Substitutions in a minibinder against a bacterial ferritin-like diiron domain protein

Target, a ferritin-like diiron domain-containing protein: MIELLNTALATEYVCTLRYYRHYFMAKGMLADAVKGEFLEHAQQEQAHAHRLAERIVQLGGEPDLNPDTLTKRSHAEYKEGSDLRDMVKENLIAERIAIDSYREMIDFIGDKDTTTKRILEDILAQEEEHADEFADLLEGWIGE

Starting binder, 64 residues: MTEVERQKLRARRAAARVAQDFKNGKYRTMREAKRKSRGLVPGEFSVVFMVELRKQLKAIVRAR

The site joined a hydrophobic patch on the target (M29, L30, A33, L137, W141) to an acidic surface (D32, E37, E40, D132, E133, D136, E139). The binder's third helix laid F45, V47, V48, M50 and V51 across the patch, while its K8, K34, R38 and R54 formed salt bridges to the acids. All structures and binding changes here were computed, not measured. Each substitution was made in the binder and compared with the baseline, the best design up to that point.

1. With P42S, the model suggested that the binder may well bind the target much as before. The loop proline had only grazed target E144, and serine made no lasting contact, although binder V47 picked up target L30. Position 42 seemed to contribute little, and the baseline was unchanged.

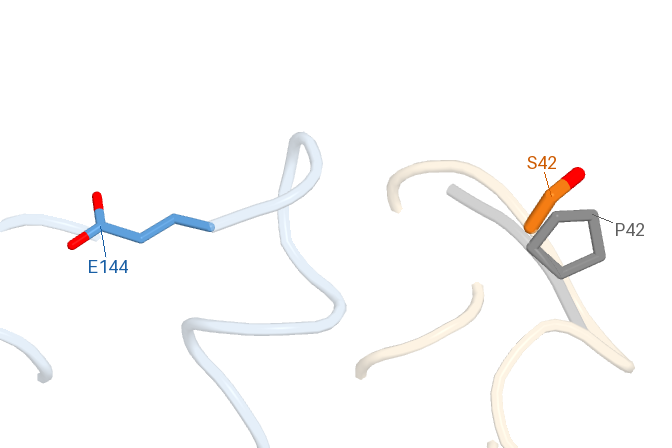
P42S near target E144, with the old side chain in gray, the new one in orange and target residues in blue. Here and below, any dashes link polar atoms that lie close in one sampled model; only those that persist from model to model count as bonds in the text.

2. When E44Q was made, predicted binding was comparable. Glutamine lay against target M29 and L30 just as glutamate had. The two are nearly the same shape, so the charge was probably unimportant to this contact. E44 stayed.

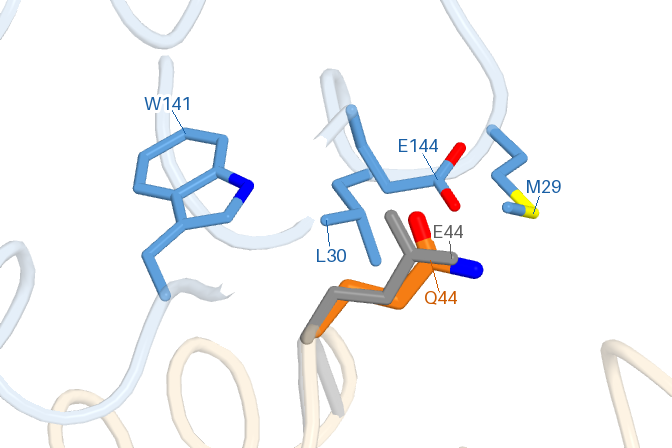
E44Q with target M29, L30, W141 and E144.

3. Predicted binding under V47I was impaired. Valine had rested on target W141, and isoleucine kept that contact while also reaching L137. More contact did not mean a better fit, perhaps because the extra methyl group crowded a space that valine already filled. The mutant was dropped.

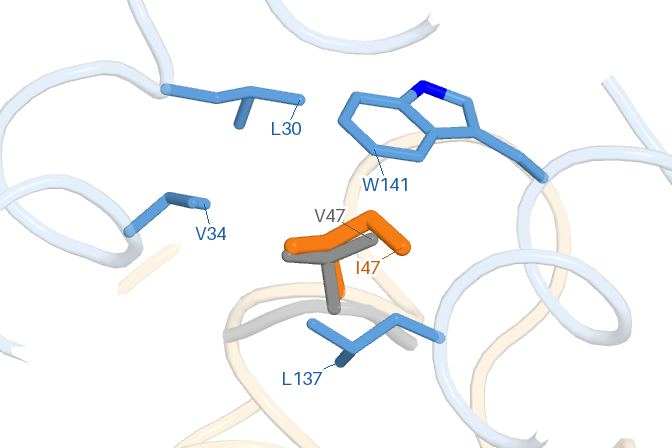
V47I among target L30, V34, L137 and W141.

4. V4S and R38K were examined together, and the prediction was reduced binding. Serine still touched target M29, and lysine kept arginine's packing and salt bridge with target E139. Elsewhere, binder K8 gained packing on M29 and V47 on L30, while binder E44 lost L30 and R54 lost its bridge to E40. Serine offers less nonpolar surface than valine, and lysine fewer hydrogen-bond donors than arginine, but the cost could not be assigned to either. Neither was kept.

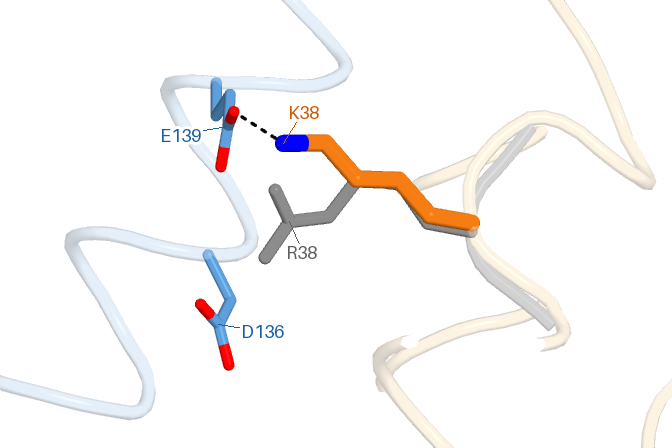
R38K beside target D136 and E139.

5. For R38Y, the computed call was worse. Tyrosine packed on target E139 and G140 and hydrogen-bonded to the E139 backbone, but the salt bridge was gone. On so acidic a surface, neutral contacts apparently could not replace what arginine supplied. R38 stayed.

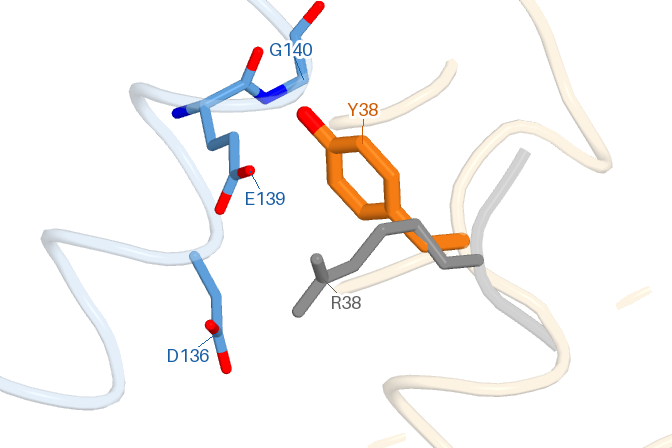
R38Y with target D136, E139 and G140.

6. R54M was predicted to be unfavorable. Arginine had bridged to target E37, E40 and E133, whereas methionine only packed against E133 and L137. Small gains nearby, including a bridge from binder R38 to target D136, did not make up the difference. This cluster of carboxylates probably needed a positive partner, and R54 was retained.

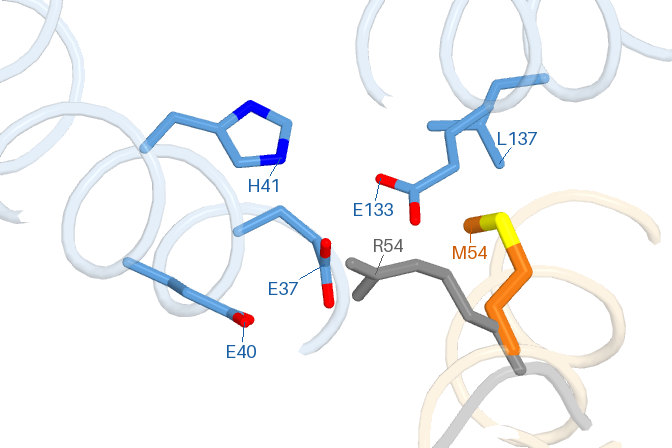
R54M with target E37, E40, H41, E133 and L137.

7. With V48T, the binder was expected to bind far less avidly. Valine had sat against target A33, but the mutant could not be placed on the target with confidence. Threonine is almost the same shape, so the likely trouble was a hydroxyl group in nonpolar surroundings. The baseline stood.

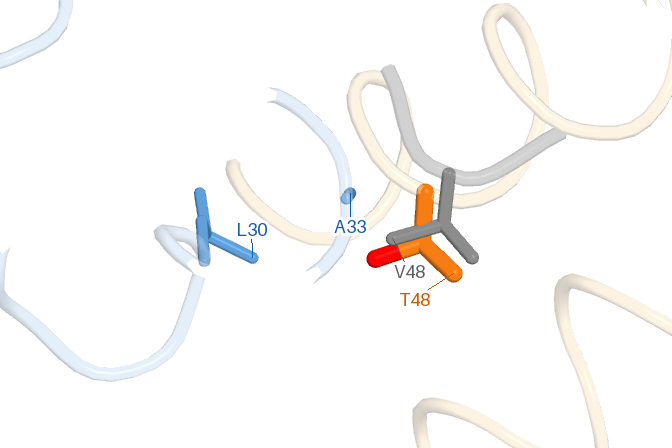
V48T near target L30 and A33.

8. When F45R was made, computed binding was much poorer. The phenylalanine ring had covered target M29 and L30, and no reliable complex emerged with arginine. Although the target carried many acids, this spot was hydrophobic and presumably ill suited to a charge. F45 stayed.

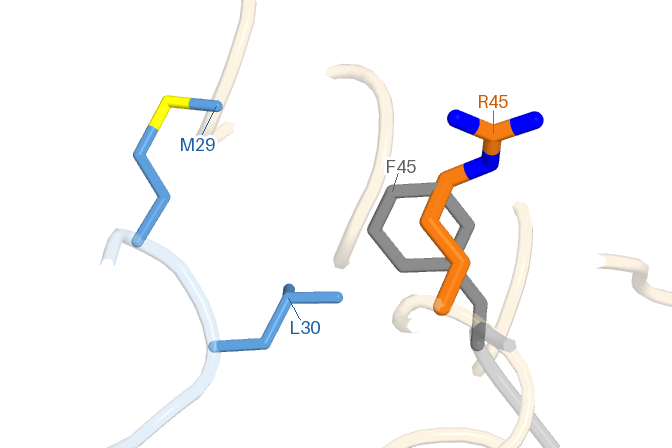
F45R beside target M29 and L30.

9. Modelled binding under G43W was severely impaired. The loop glycine had only brushed target G140 and E144, yet tryptophan left the binding arrangement uncertain. There may have been no room for an indole ring, or the loop may have needed backbone angles that glycine adopts most easily. The mutant was discarded.

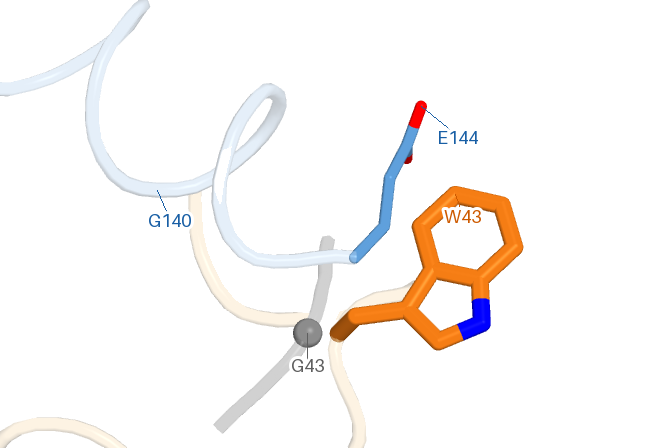
G43W near target G140 and E144.

10. The prediction for V47L was a large reduction in binding. Valine's packing on target W141 gave way to a complex too uncertain to interpret. Leucine is hydrophobic too, but it is longer and branches farther from the backbone. Together with V47I, this suggested a tight limit on size and shape. V47 stayed.

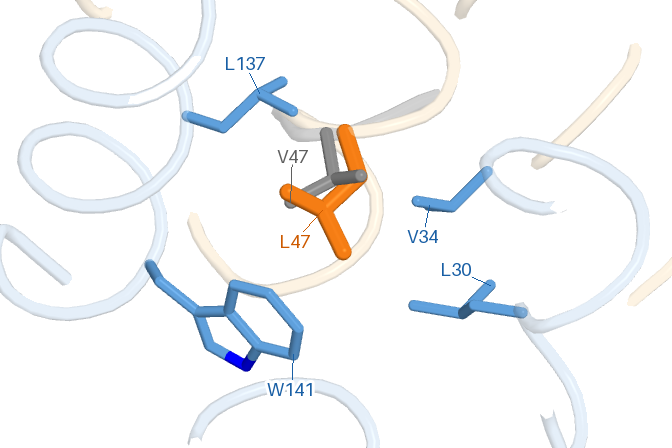
V47L among target L30, V34, L137 and W141.

11. K8R drew a computed call of far worse. Lysine, on the first helix, had hydrogen-bonded to the backbone of target M29 and bridged to D32. Arginine preserved the charge but yielded no trustworthy placement. Its broad guanidinium group may not have fitted where the compact amine did, though the contacts could not confirm this. K8 was retained.

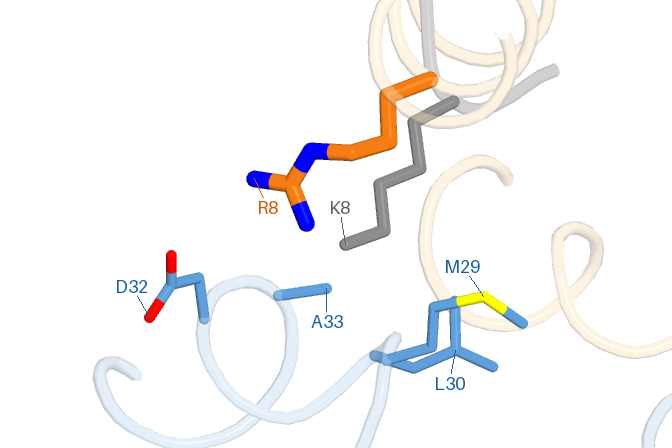
K8R with target M29, L30, D32 and A33.

12. F45N was modelled as strongly unfavorable. With asparagine replacing the ring that lay on target M29 and L30, the binder found no convincing position. Like arginine before it, this polar side chain probably could not supply the nonpolar cover those residues needed. The baseline was unchanged.

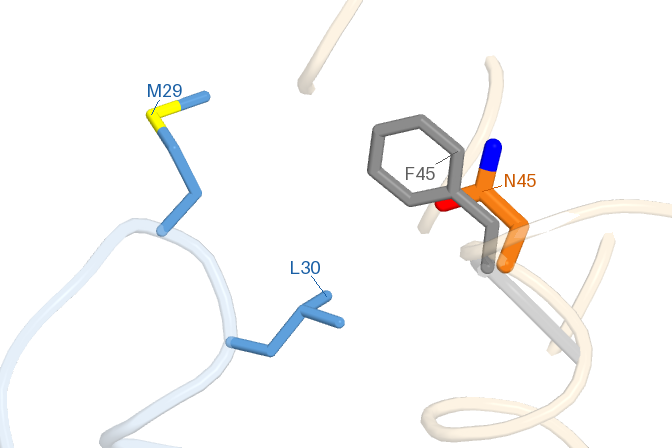
F45N beside target M29 and L30.

13. With V51I, the model suggested that the binder may well bind more avidly. Valine had packed on target E37 and L137, and isoleucine extended this to A33 and V34. Around it, binder V48 lost A33, target L30 passed from binder E44 to V47, and R54 traded target E37 for D132. The added methyl group appeared to fill spare room here, unlike at position 47. This mutant became the baseline.

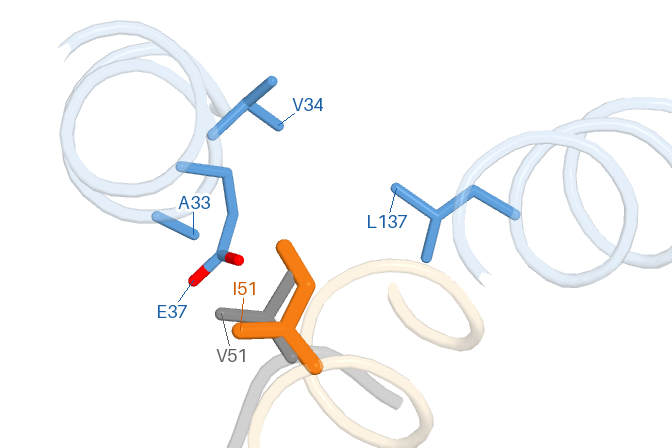
V51I among target A33, V34, E37 and L137.

14. When R38T and V47I were made together, predicted binding was poorer. Threonine gave up arginine's packing and salt bridge with target E139, while isoleucine added L137 to valine's contacts with L30 and W141. Binder S46 lost a hydrogen bond to the target G140 backbone, and R54 left D132 for E37 and E40, with K58 also reaching E40. Both substitutions may have hurt, since V47I and the replacement of R38 by tyrosine had each been unfavorable alone. Neither was carried forward.

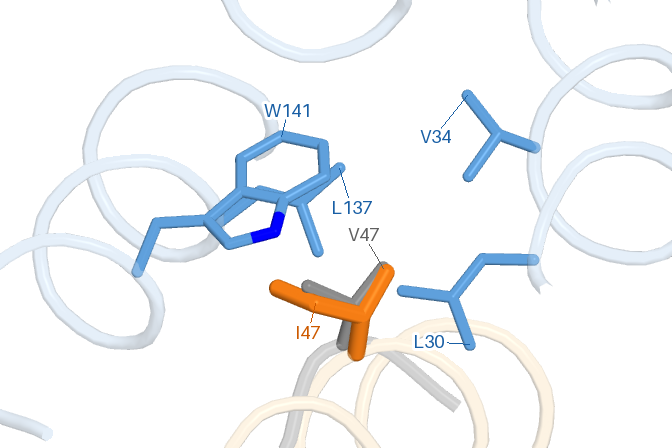
V47I with target L30, V34, L137 and W141.

15. Computed binding under F45L with V47A was greatly impaired. Leucine held target L30 but lost M29. Alanine no longer packed on target L30 and W141, and merely skimmed V34, L137 and W141. Shrinking both side chains probably left the hydrophobic patch underfilled, though their shares could not be separated. The baseline remained the V51I design.

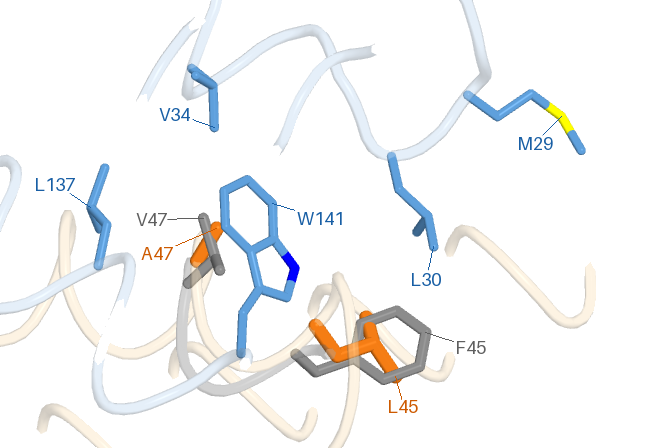
V47A and F45L with target M29, L30, V34, L137 and W141.

16. The prediction for E44D was enhanced binding. Glutamate had leaned on target M29. Aspartate instead packed on W141 and I142 and hydrogen-bonded to the backbone of I142 and G143, in the target's C-terminal loop. Binder F45 lost L30, M50 lost L137, and S46 lost its bond to G140. The shorter side chain seemed to set its carboxylate where the loop backbone could engage it, which would also explain why the same-length E44Q had changed little. E44D joined V51I in the baseline.

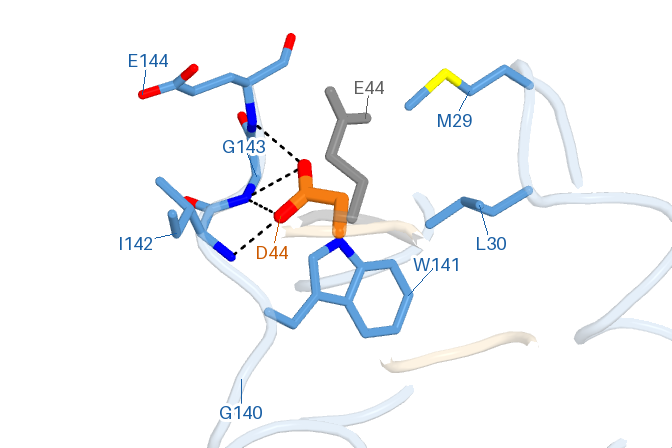
E44D with target M29, L30 and the stretch from G140 to E144.

17. For K58P, the computed call was no real difference. Lysine had bridged to target E129, and proline made no persistent contact. Binder R62 took over E129 and M50 regained L137, while K34 lost its bridge to D132 and R38 loosened from D136 and E139. Proline usually disrupts a helix, but this late in the chain it seemed tolerable, perhaps helped by R62 standing in. The baseline kept K58.

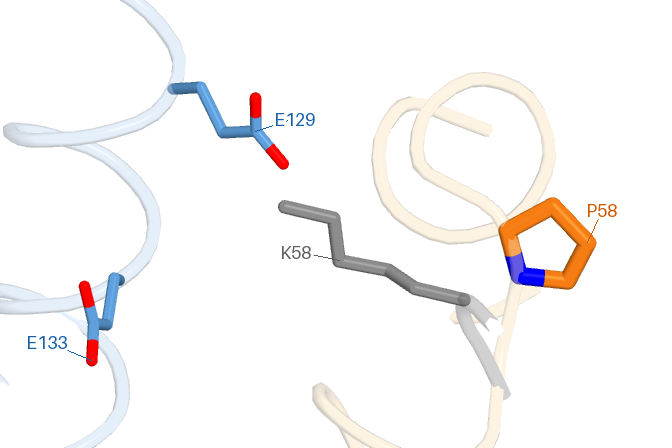
K58P near target E129 and E133.

18. K34R with G39A was predicted to be favorable. Arginine bridged to target D132 and D136 as lysine had, and position 39 had no stable target contact before or after. Binder R31 gained a bridge to D132, F45 recovered L30, and R38 exchanged its bridge to D136 for a hydrogen bond to that residue's backbone. Arginine may have engaged the aspartates better, and alanine may have steadied the second helix, but neither was tested alone. Both were kept.

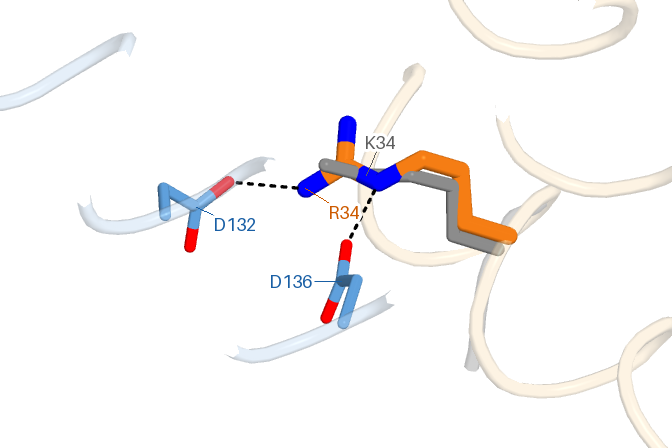
K34R beside target D132 and D136.

The best design overall carried K34R, G39A, E44D and V51I. It was predicted to bind far better than the start, with a confidently modelled interface.

Final binder: MTEVERQKLRARRAAARVAQDFKNGKYRTMREARRKSRALVPGDFSVVFMIELRKQLKAIVRAR

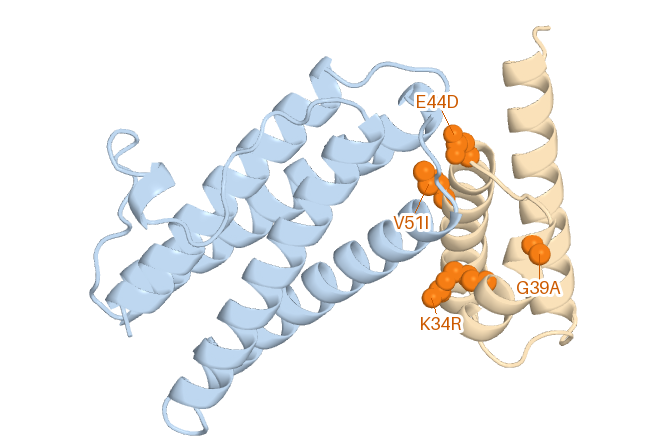
The final complex, with the target in pale blue, the binder in pale orange and the side chains that differ from the start as orange spheres.

For this target, the predictions favored closely fitted nonpolar side chains on the hydrophobic patch: binder F45 over target M29 and L30, V47 against L30 and W141, and I51 against A33, V34 and L137. Position 48 also preferred valine to threonine, although V48 no longer contacted A33 in the final model. At position 44, a short aspartate that reached the backbone of target I142 and G143 was preferred.

Around the patch, the predictions favored positive charge: binder K8 for target D32, R34 (introduced with A39) and R31 for the D132 and D136 region, R38 for E139, and R54 for the neighboring acids, finally E129, D132 and D136. Binder positions 42 and 58 tolerated the substitutions tried. The changes to avoid were polar residues at 45 or 48, larger residues at 47, shrinking 45 and 47 together, tryptophan at 43, neutral residues at 38 or 54, and arginine in place of K8.